Designing a small helical binder for ArsD

A tryptophan, with its broad aromatic ring, sits on a loop at our binding site, among methionine, leucine and valine side chains and a few glutamates. The target is ArsD, the arsenical resistance operon trans-acting repressor from Eubacterium, and the binder is a 63-residue miniprotein. All structures and effects on binding described here are computed estimates that no experiment has tested.

Target sequence: MGMAEINIYETTLNHNGEQGIIDFNVLLKAFQNAGITINVFNIWDNPSLMTEVRPVEQVLLQEGVEAMPITVVGGEIWKKGAYPDYSELMMWSAKTE

Starting binder: MSEKERKELRAIVMQLLVGTEQLMIIIEDLFKDEEYSENEDLKKIYSILEQLKAALKGYFRIN

Co-folded model of the target and the binder:
């Protein structure tokens, strides 16, 4: 079995504020240096992904922009409204072993 | 309109919707201050954004 993709869909003005974004970027780099694939997609750079990934589009239409960032693991939404923390990333990357 | 162009338009409409919602959130936060919440120009802008948001959501209902 291949690893499940961890895909994070974000916008420029995310709910967590500047400190949350800084903390996540540190985690992102650490996990990427450890060889874990985590993709981050911004709506302003990759808008078609937001409307072609049906669960993401539905959440945006139903809950609005405050639902971002949205984390999709293995095609299903696992977190909304905040970036993943360390424990979550560890759990999700271990499940795809 | 081609299928590719239709998908691109849908994506642009979603960008506009998200952006409109973000502006409304910023203005809602400003309205916590009486200086801004009684500003007639800001109230009019917010009302226009509400109408735009509704129109953009309507696009997805039809398409």
């Amino acid at each position: 079995m291949g690893m499940a993709e961890i895909n994070i869909y974000e916008t420029t003005l995310n709910h967590n504020g500047e400190q949350g974004i800084i903390d996540f970027n540190v985690l992102l780099k650490a996990f990427q240096n450890a060889g874990i694939t985590i993709n981050v997609f911004n709506i302003w750079d990759n808008p078609s992904l937001m409307t072609e990934v049906r669960p993401v589009e539905q959440v945006l239409l139903q809950e609005g922009v405050e639902a971002m960032p949205i984390t999709v693991v293995g095609g299903e939404i696992w977190k909304k409204g905040a970036y993943p923390d360390y424990s979550e990333l560890m759990m999700w990357s271990a499940k795809t072993e | 309109m081609s299928e590719k162009e239709r998908k691109e338009l849908r994506a642009i409409v979603m960008q506009l919707l998200v952006g409109t919602e973000q502006l409304m959130i910023i203005i809602e936060d400003l309205f916590k201050d009486e200086e801004y919440s009684e500003n007639e120009d800001l109230k009019k802008i917010y009302s226009i954004l509400e109408q735009l948001k509704a129109a953009l959501k309507g696009y997805f209902r039809i398409n």

The binder lays helix 1 across the site, from Arg10 near the target's Glu57 to Ile25 against the target's Glu66, while helix 3 contributes Phe60. Every edit is to the binder, and each mutant is compared with the parent, meaning the best design so far.

If we make p.Ala11Lys, do we lose affinity? Prediction: no, we gain it. Ala11, on helix 1, rests against the target's Pro47 and Ser48, whereas lysine only grazes the target's Ser48 and Thr51. Around it, the binder's Met14 and Gln15 reach the target's Met50, and Val18 trades the target's Ile43 for Trp44. The binder also gives up Arg10's contact with the target's Thr51 and Gln15's hydrogen bond to the target's Ile43 backbone. The benefit may therefore come from the helix settling differently onto nonpolar surface. This mutant becomes the parent.

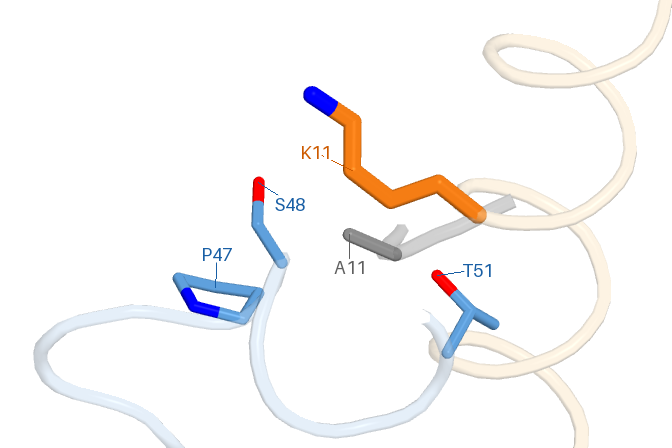
Position 11 in p.Ala11Lys, with the old side chain in gray, the new one in orange and the target's Pro47, Ser48 and Thr51 in blue. Throughout, dashed lines are the polar contacts of just the one model drawn; the discussion ignores those that don't recur across predictions.

Is the p.Ile25Arg mutant a weaker or stronger partner for the target? Prediction: much weaker, it appears. Ile25, farther along helix 1, lies against the target's Leu13 and Glu66. Arginine keeps only the Glu66 contact and forms no salt bridge, while the binder's Gln15 leaves the target's Trp44. Covering the leucine seems to matter more than bringing positive charge near the glutamate. We keep Ile25.

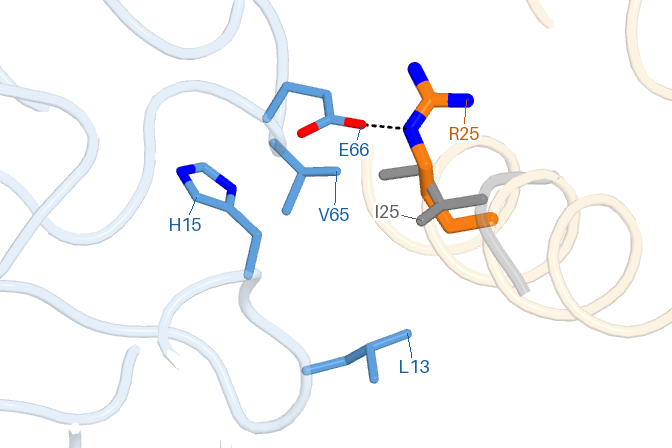
The p.Ile25Arg edit beside the target's Leu13, His15, Val65 and Glu66.

Does p.Val18His render the binder less effective at binding the target? Prediction: yes, far less effective. Val18, midway along helix 1, nestles among the target's Trp44, Met50, Leu60 and Val65. With histidine, no reliable bound arrangement emerges. A larger, polar ring probably fits poorly in this greasy hollow, and the parent stands.

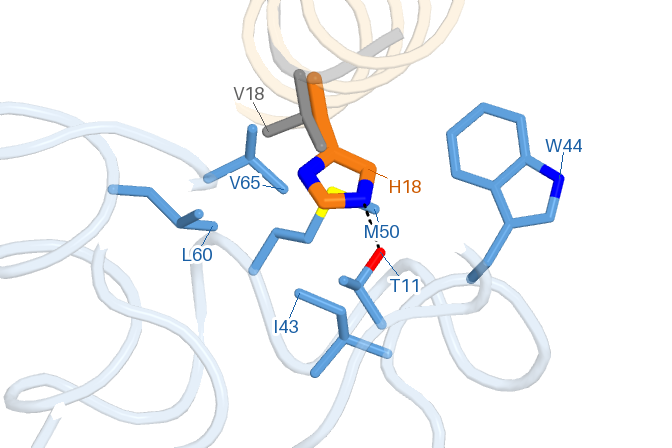
The p.Val18His edit among target residues including Trp44, Met50, Leu60 and Val65.

What would you expect if p.Glu28Tyr were applied to the binder and then tested against the target? Prediction: roughly unchanged binding. Glu28, on helix 1, sits near the target's Glu66, and like charges repel. Tyrosine removes that pairing but finds no lasting contact of its own. The repulsion apparently costs little, so Glu28 stays.

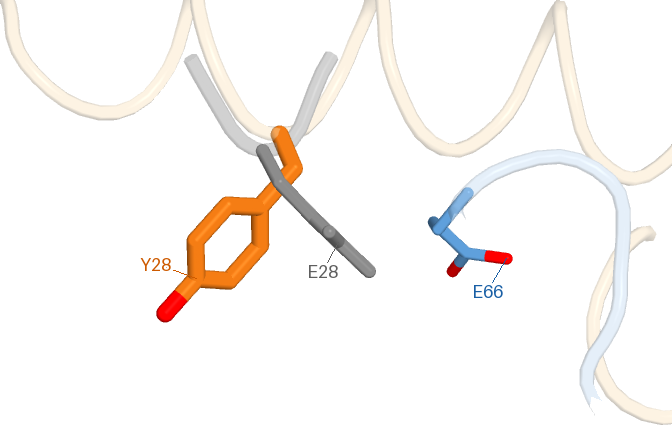
The p.Glu28Tyr edit and the target's Glu66.

Weaker or stronger: the binder with p.Arg10His? Prediction: weaker. Arg10, on helix 1, forms a salt bridge with the target's Glu57. Histidine, shorter and mostly uncharged, offers a hydrogen bond instead. The binder's Gln15 also loses the target's Trp44, and Gln22 loses both Trp44 and Val65. A hydrogen bond seems an inadequate substitute for the charge pair, and we keep arginine.

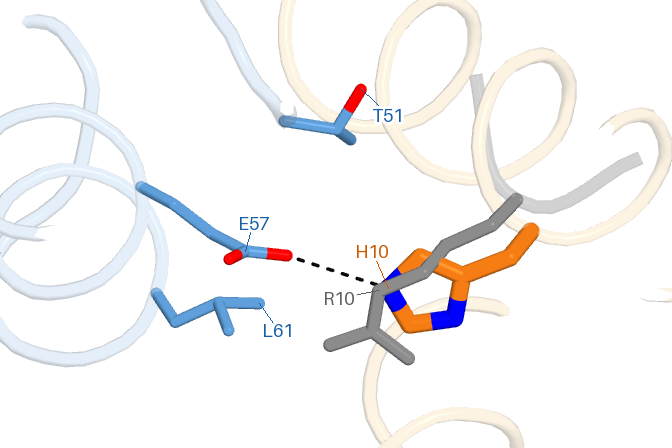
The p.Arg10His edit with the target's Thr51, Glu57 and Leu61.

If we make p.Arg10Ala, do we lose affinity? Prediction: yes, affinity falls. Alanine cannot reach the target's Glu57 and merely brushes its Thr51. No other contacts change, which points more directly to the salt bridge as the useful feature. The parent is unchanged.

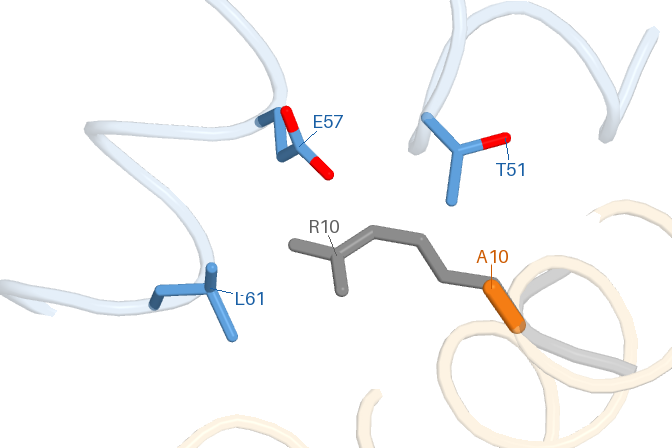
The p.Arg10Ala edit with the target's Thr51, Glu57 and Leu61.

Is the p.Gln15Met mutant a weaker or stronger partner for the target? Prediction: stronger, it appears. Glutamine and methionine at this helix 1 position both lie against the target's Trp44, Pro47 and Met50. These neighbors are largely nonpolar, so a flexible hydrophobic chain probably suits them better than an amide with no hydrogen bond to the target. The binder's Lys11 also comes to rest on the target's Pro47. Met15 joins Lys11 in the new parent.

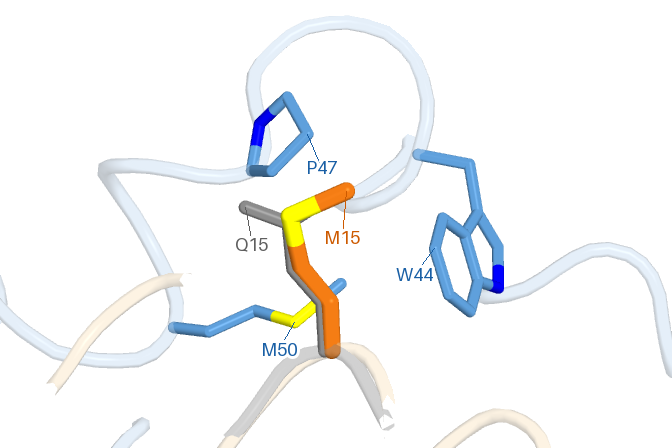
The p.Gln15Met edit beside the target's Trp44, Pro47 and Met50.

Does p.Leu17Glu render the binder less effective at binding the target? Prediction: yes, much less effective. Leu17, on helix 1, only skims the target's Leu61, and glutamate makes no persistent contact. The binder's Lys57 gains hydrogen bonds to the target's backbone at Leu60 and Leu61, and Gln22 gains packing on the target's Trp44. However, Lys11, Gln22 and Ile25 lose the target's Pro47, Thr12 and Leu13, respectively. Leucine's own faint contact does not explain so large a drop; perhaps it supports the binder's fold or position. We keep it.

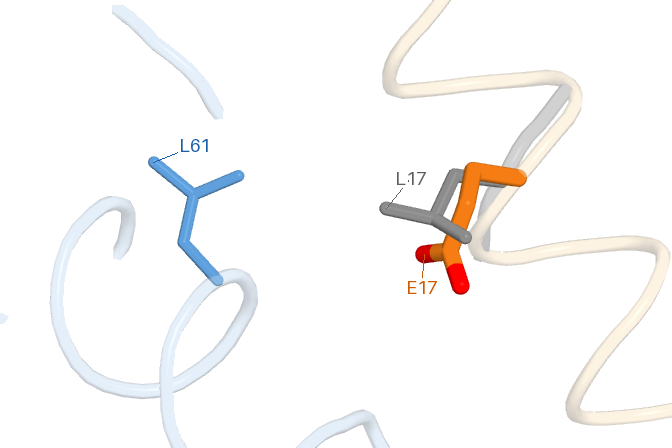
The p.Leu17Glu edit near the target's Leu61.

What would you expect from p.Lys11Glu + p.Leu17His + p.Lys57Gln + p.Phe60Leu? Prediction: weaker binding, likely. On helix 1, Glu11 gives up the target's Pro47 but hydrogen bonds to its Ser48 backbone, and His17 grazes the target's Leu60 instead of Leu61. On helix 3, Gln57 turns a faint touch on the target's Leu61 into a backbone hydrogen bond, while Leu60 packs there as phenylalanine does. The binder's Lys7 even gains a salt bridge with the target's Glu52. Extra polar contacts evidently need not help, though no single edit can be blamed. None is kept.

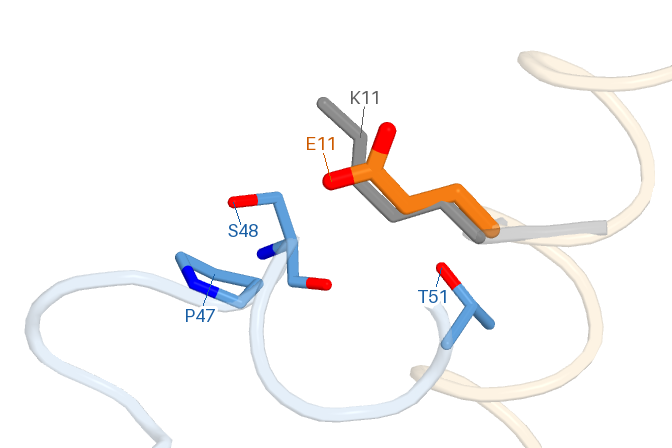
The p.Lys11Glu edit with the target's Pro47, Ser48 and Thr51.

Weaker or stronger: the binder with p.Lys11Ser + p.Val18Phe + p.Gln22Leu + p.Lys57Trp? Prediction: far weaker. The complex cannot be modeled with confidence. In the parent, Gln22 on helix 1 hydrogen bonds to the target's Thr12 and Trp44, which a leucine side chain cannot do. Phenylalanine may also crowd the hollow that holds the binder's Val18, while positions 11 and 57 change in size and lose their charge. These effects cannot be separated, and the parent stands.

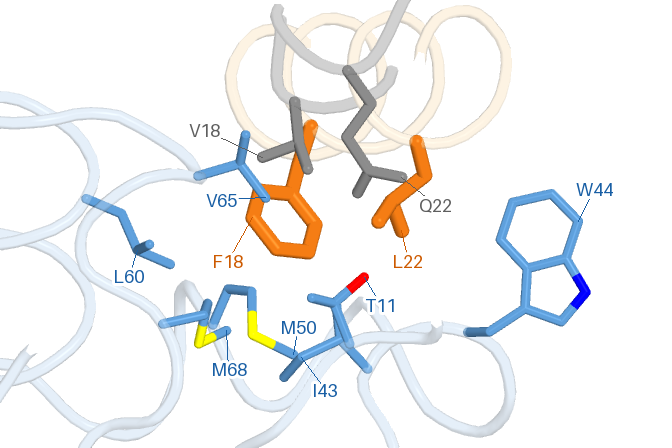
The p.Val18Phe and p.Gln22Leu edits among target residues including Thr11, Trp44, Met50 and Val65.

If we make p.Glu21Ile, do we lose affinity? Prediction: yes, affinity falls. Glu21, on helix 1, packs against the target's Val65 and hydrogen bonds to its backbone. Isoleucine preserves the packing but cannot make that bond, which is the likely cost. The binder's Glu28 is no longer close to the target's Glu66, yet this does not compensate. We keep Glu21.

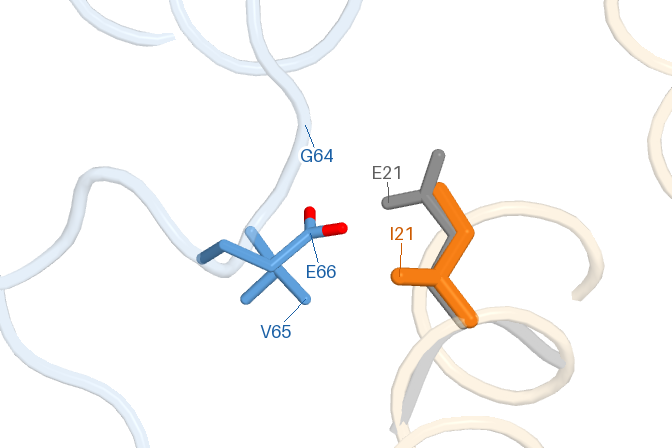
The p.Glu21Ile edit beside the target's Gly64, Val65 and Glu66.

Is the p.Lys11Trp mutant a weaker or stronger partner for the target? Prediction: much weaker, it appears. Lysine lies on the target's Pro47 and Ser48, whereas tryptophan spreads over its Ile43, Pro47 and Met50. Despite some new packing elsewhere, the binder's Met14 and Met15 both lose the target's Met50, and Met14 also loses Thr51. The bulky ring seems to displace neighbors that serve this patch better. Lys11 stays.

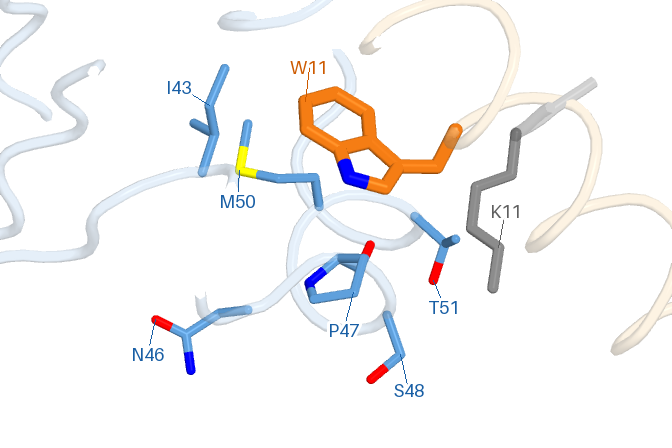
The p.Lys11Trp edit with target residues including Ile43, Pro47, Ser48 and Met50.

Does p.Met14Leu + p.Val18Tyr + p.Lys57Ile + p.Phe60Val render the binder less effective at binding the target? Prediction: yes, far less effective. No dependable binding mode is found. The parent's Met14, on helix 1, stretches across the target's Met50, Thr51, Glu57, Leu60 and Leu61, a fit that branched leucine may not reproduce. Tyrosine puts another ring at position 18, and the helix 3 edits alter side chains facing the target's Leu61. Any of these could contribute, and all are dropped.

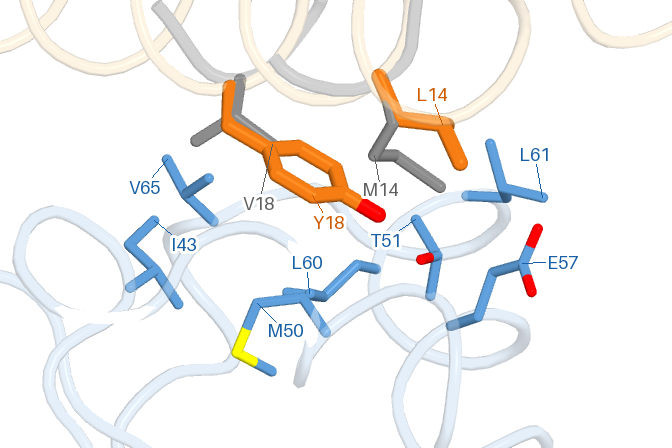
The p.Val18Tyr and p.Met14Leu edits among target residues including Met50, Leu60, Leu61 and Val65.

What would you expect from p.Gly19Ala + p.Gln22Glu + p.Glu50Gln + p.Ala54Met? Prediction: stronger binding, probably. Gly19, on helix 1, scarcely meets the target's Trp44, but alanine packs against it and generally favors a helix. Glu22 keeps glutamine's hydrogen bond to the target's Trp44 and its packing on Leu13 and Val65, while switching from Thr12 to Thr11 for both hydrogen bonding and packing. The binder's positions 50 and 54, on helix 3, make no sustained target contact before or after. The helix 1 edits offer a plausible explanation, but the credit belongs to the set, which enters the parent whole.

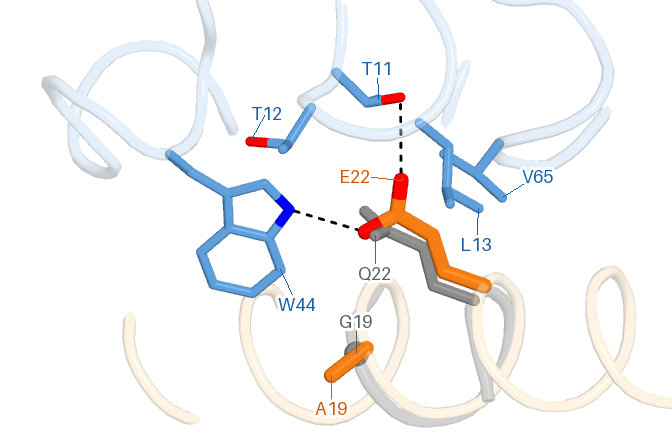
The p.Gln22Glu and p.Gly19Ala edits with the target's Thr11, Thr12, Leu13, Trp44 and Val65.

Weaker or stronger: the binder with p.Arg10Phe + p.Lys11Arg + p.Val18Ile + p.Glu21Phe? Prediction: far weaker. The mutant has no trustworthy placement on the target. Phenylalanines cannot supply the parent's salt bridge to the target's Glu57 or its hydrogen bond to the target's Val65 backbone, and both losses accompany weaker predictions in single mutants. We therefore cannot judge the milder edits at positions 11 and 18. The parent stands.

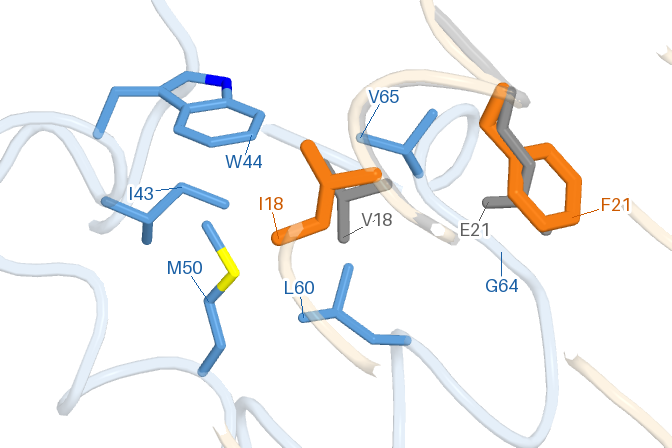
The p.Val18Ile and p.Glu21Phe edits, laid onto the parent's pose, with target residues including Trp44, Met50, Gly64 and Val65.

If we make p.Glu28Lys, do we lose affinity? Prediction: no, affinity is about the same. Lysine converts the like-charge pairing with the target's Glu66 into a salt bridge. Since neither tyrosine nor lysine makes a clear difference, water may screen the charges at this edge of the interface. Glu28 stays.

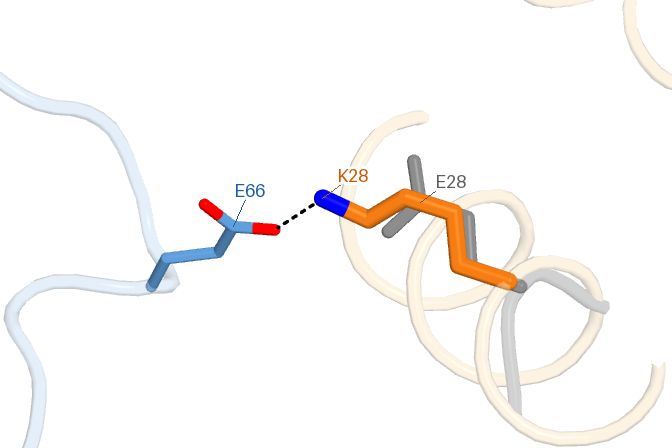
The p.Glu28Lys edit and the target's Glu66.

Is the p.Phe60Asn mutant a weaker or stronger partner for the target? Prediction: much weaker, it appears. Asparagine still touches the target's Leu61 from helix 3, but a small polar amide probably covers a leucine far less well than an aromatic ring does. The binder's Lys11 also slips off the target's Pro47. We keep Phe60.

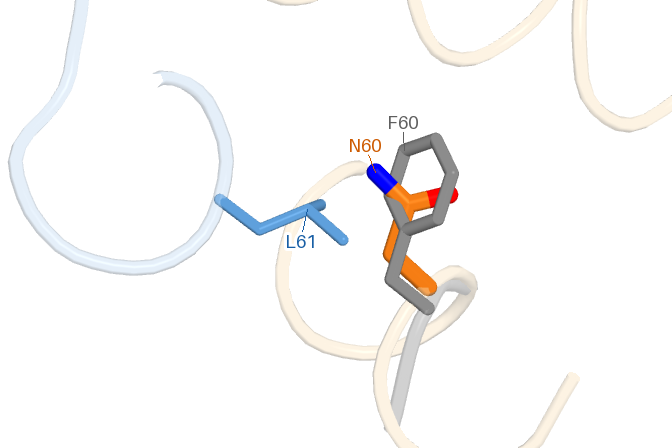
The p.Phe60Asn edit beside the target's Leu61.

The best design overall carries p.Ala11Lys + p.Gln15Met + p.Gly19Ala + p.Gln22Glu + p.Glu50Gln + p.Ala54Met. It is predicted to bind far better than the starting binder, and its interface is modeled with confidence.

Final binder: MSEKERKELRKIVMMLLVATEELMIIIEDLFKDEEYSENEDLKKIYSILQQLKMALKGYFRIN

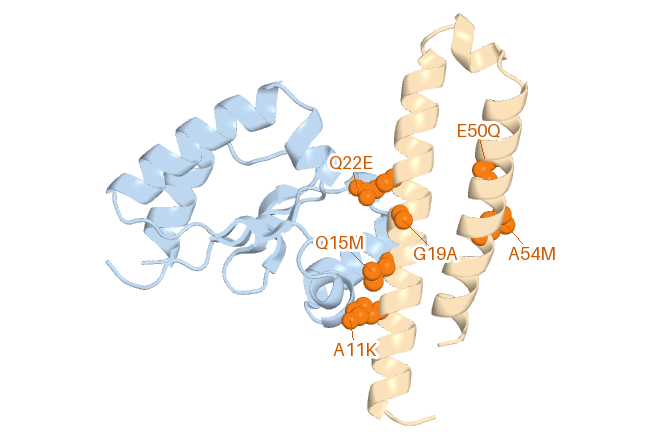
The whole final complex, with the target in pale blue, the binder in pale orange and the side chains that differ from the start as orange spheres.

What does ArsD want from a binder? The predictions favor a nonpolar center on helix 1, with Met14, Met15 and a compact Val18 covering the target's Trp44, Pro47, Met50, Leu60 and Val65. Hydrophobic support is favored on either side, from Ile25 near the target's Leu13 and Phe60 on the target's Leu61, along with Leu17. They also favor particular polar partners: Arg10 for the target's Glu57 and Glu21 for its Val65 backbone. Flexible Lys11 is preferred to alanine or tryptophan. Ala19 and Glu22 suit the target's Trp44 and Thr11 in the model, although their support comes only from a combined mutant.

On these predictions, avoid rings at binder position 18, a bulky aromatic at 11, charge at 17 or 25, a small polar residue at 60, and removing the polar contacts at 10 and 21. Position 28 appears tolerant, and even a new salt bridge there brings no clear predicted gain.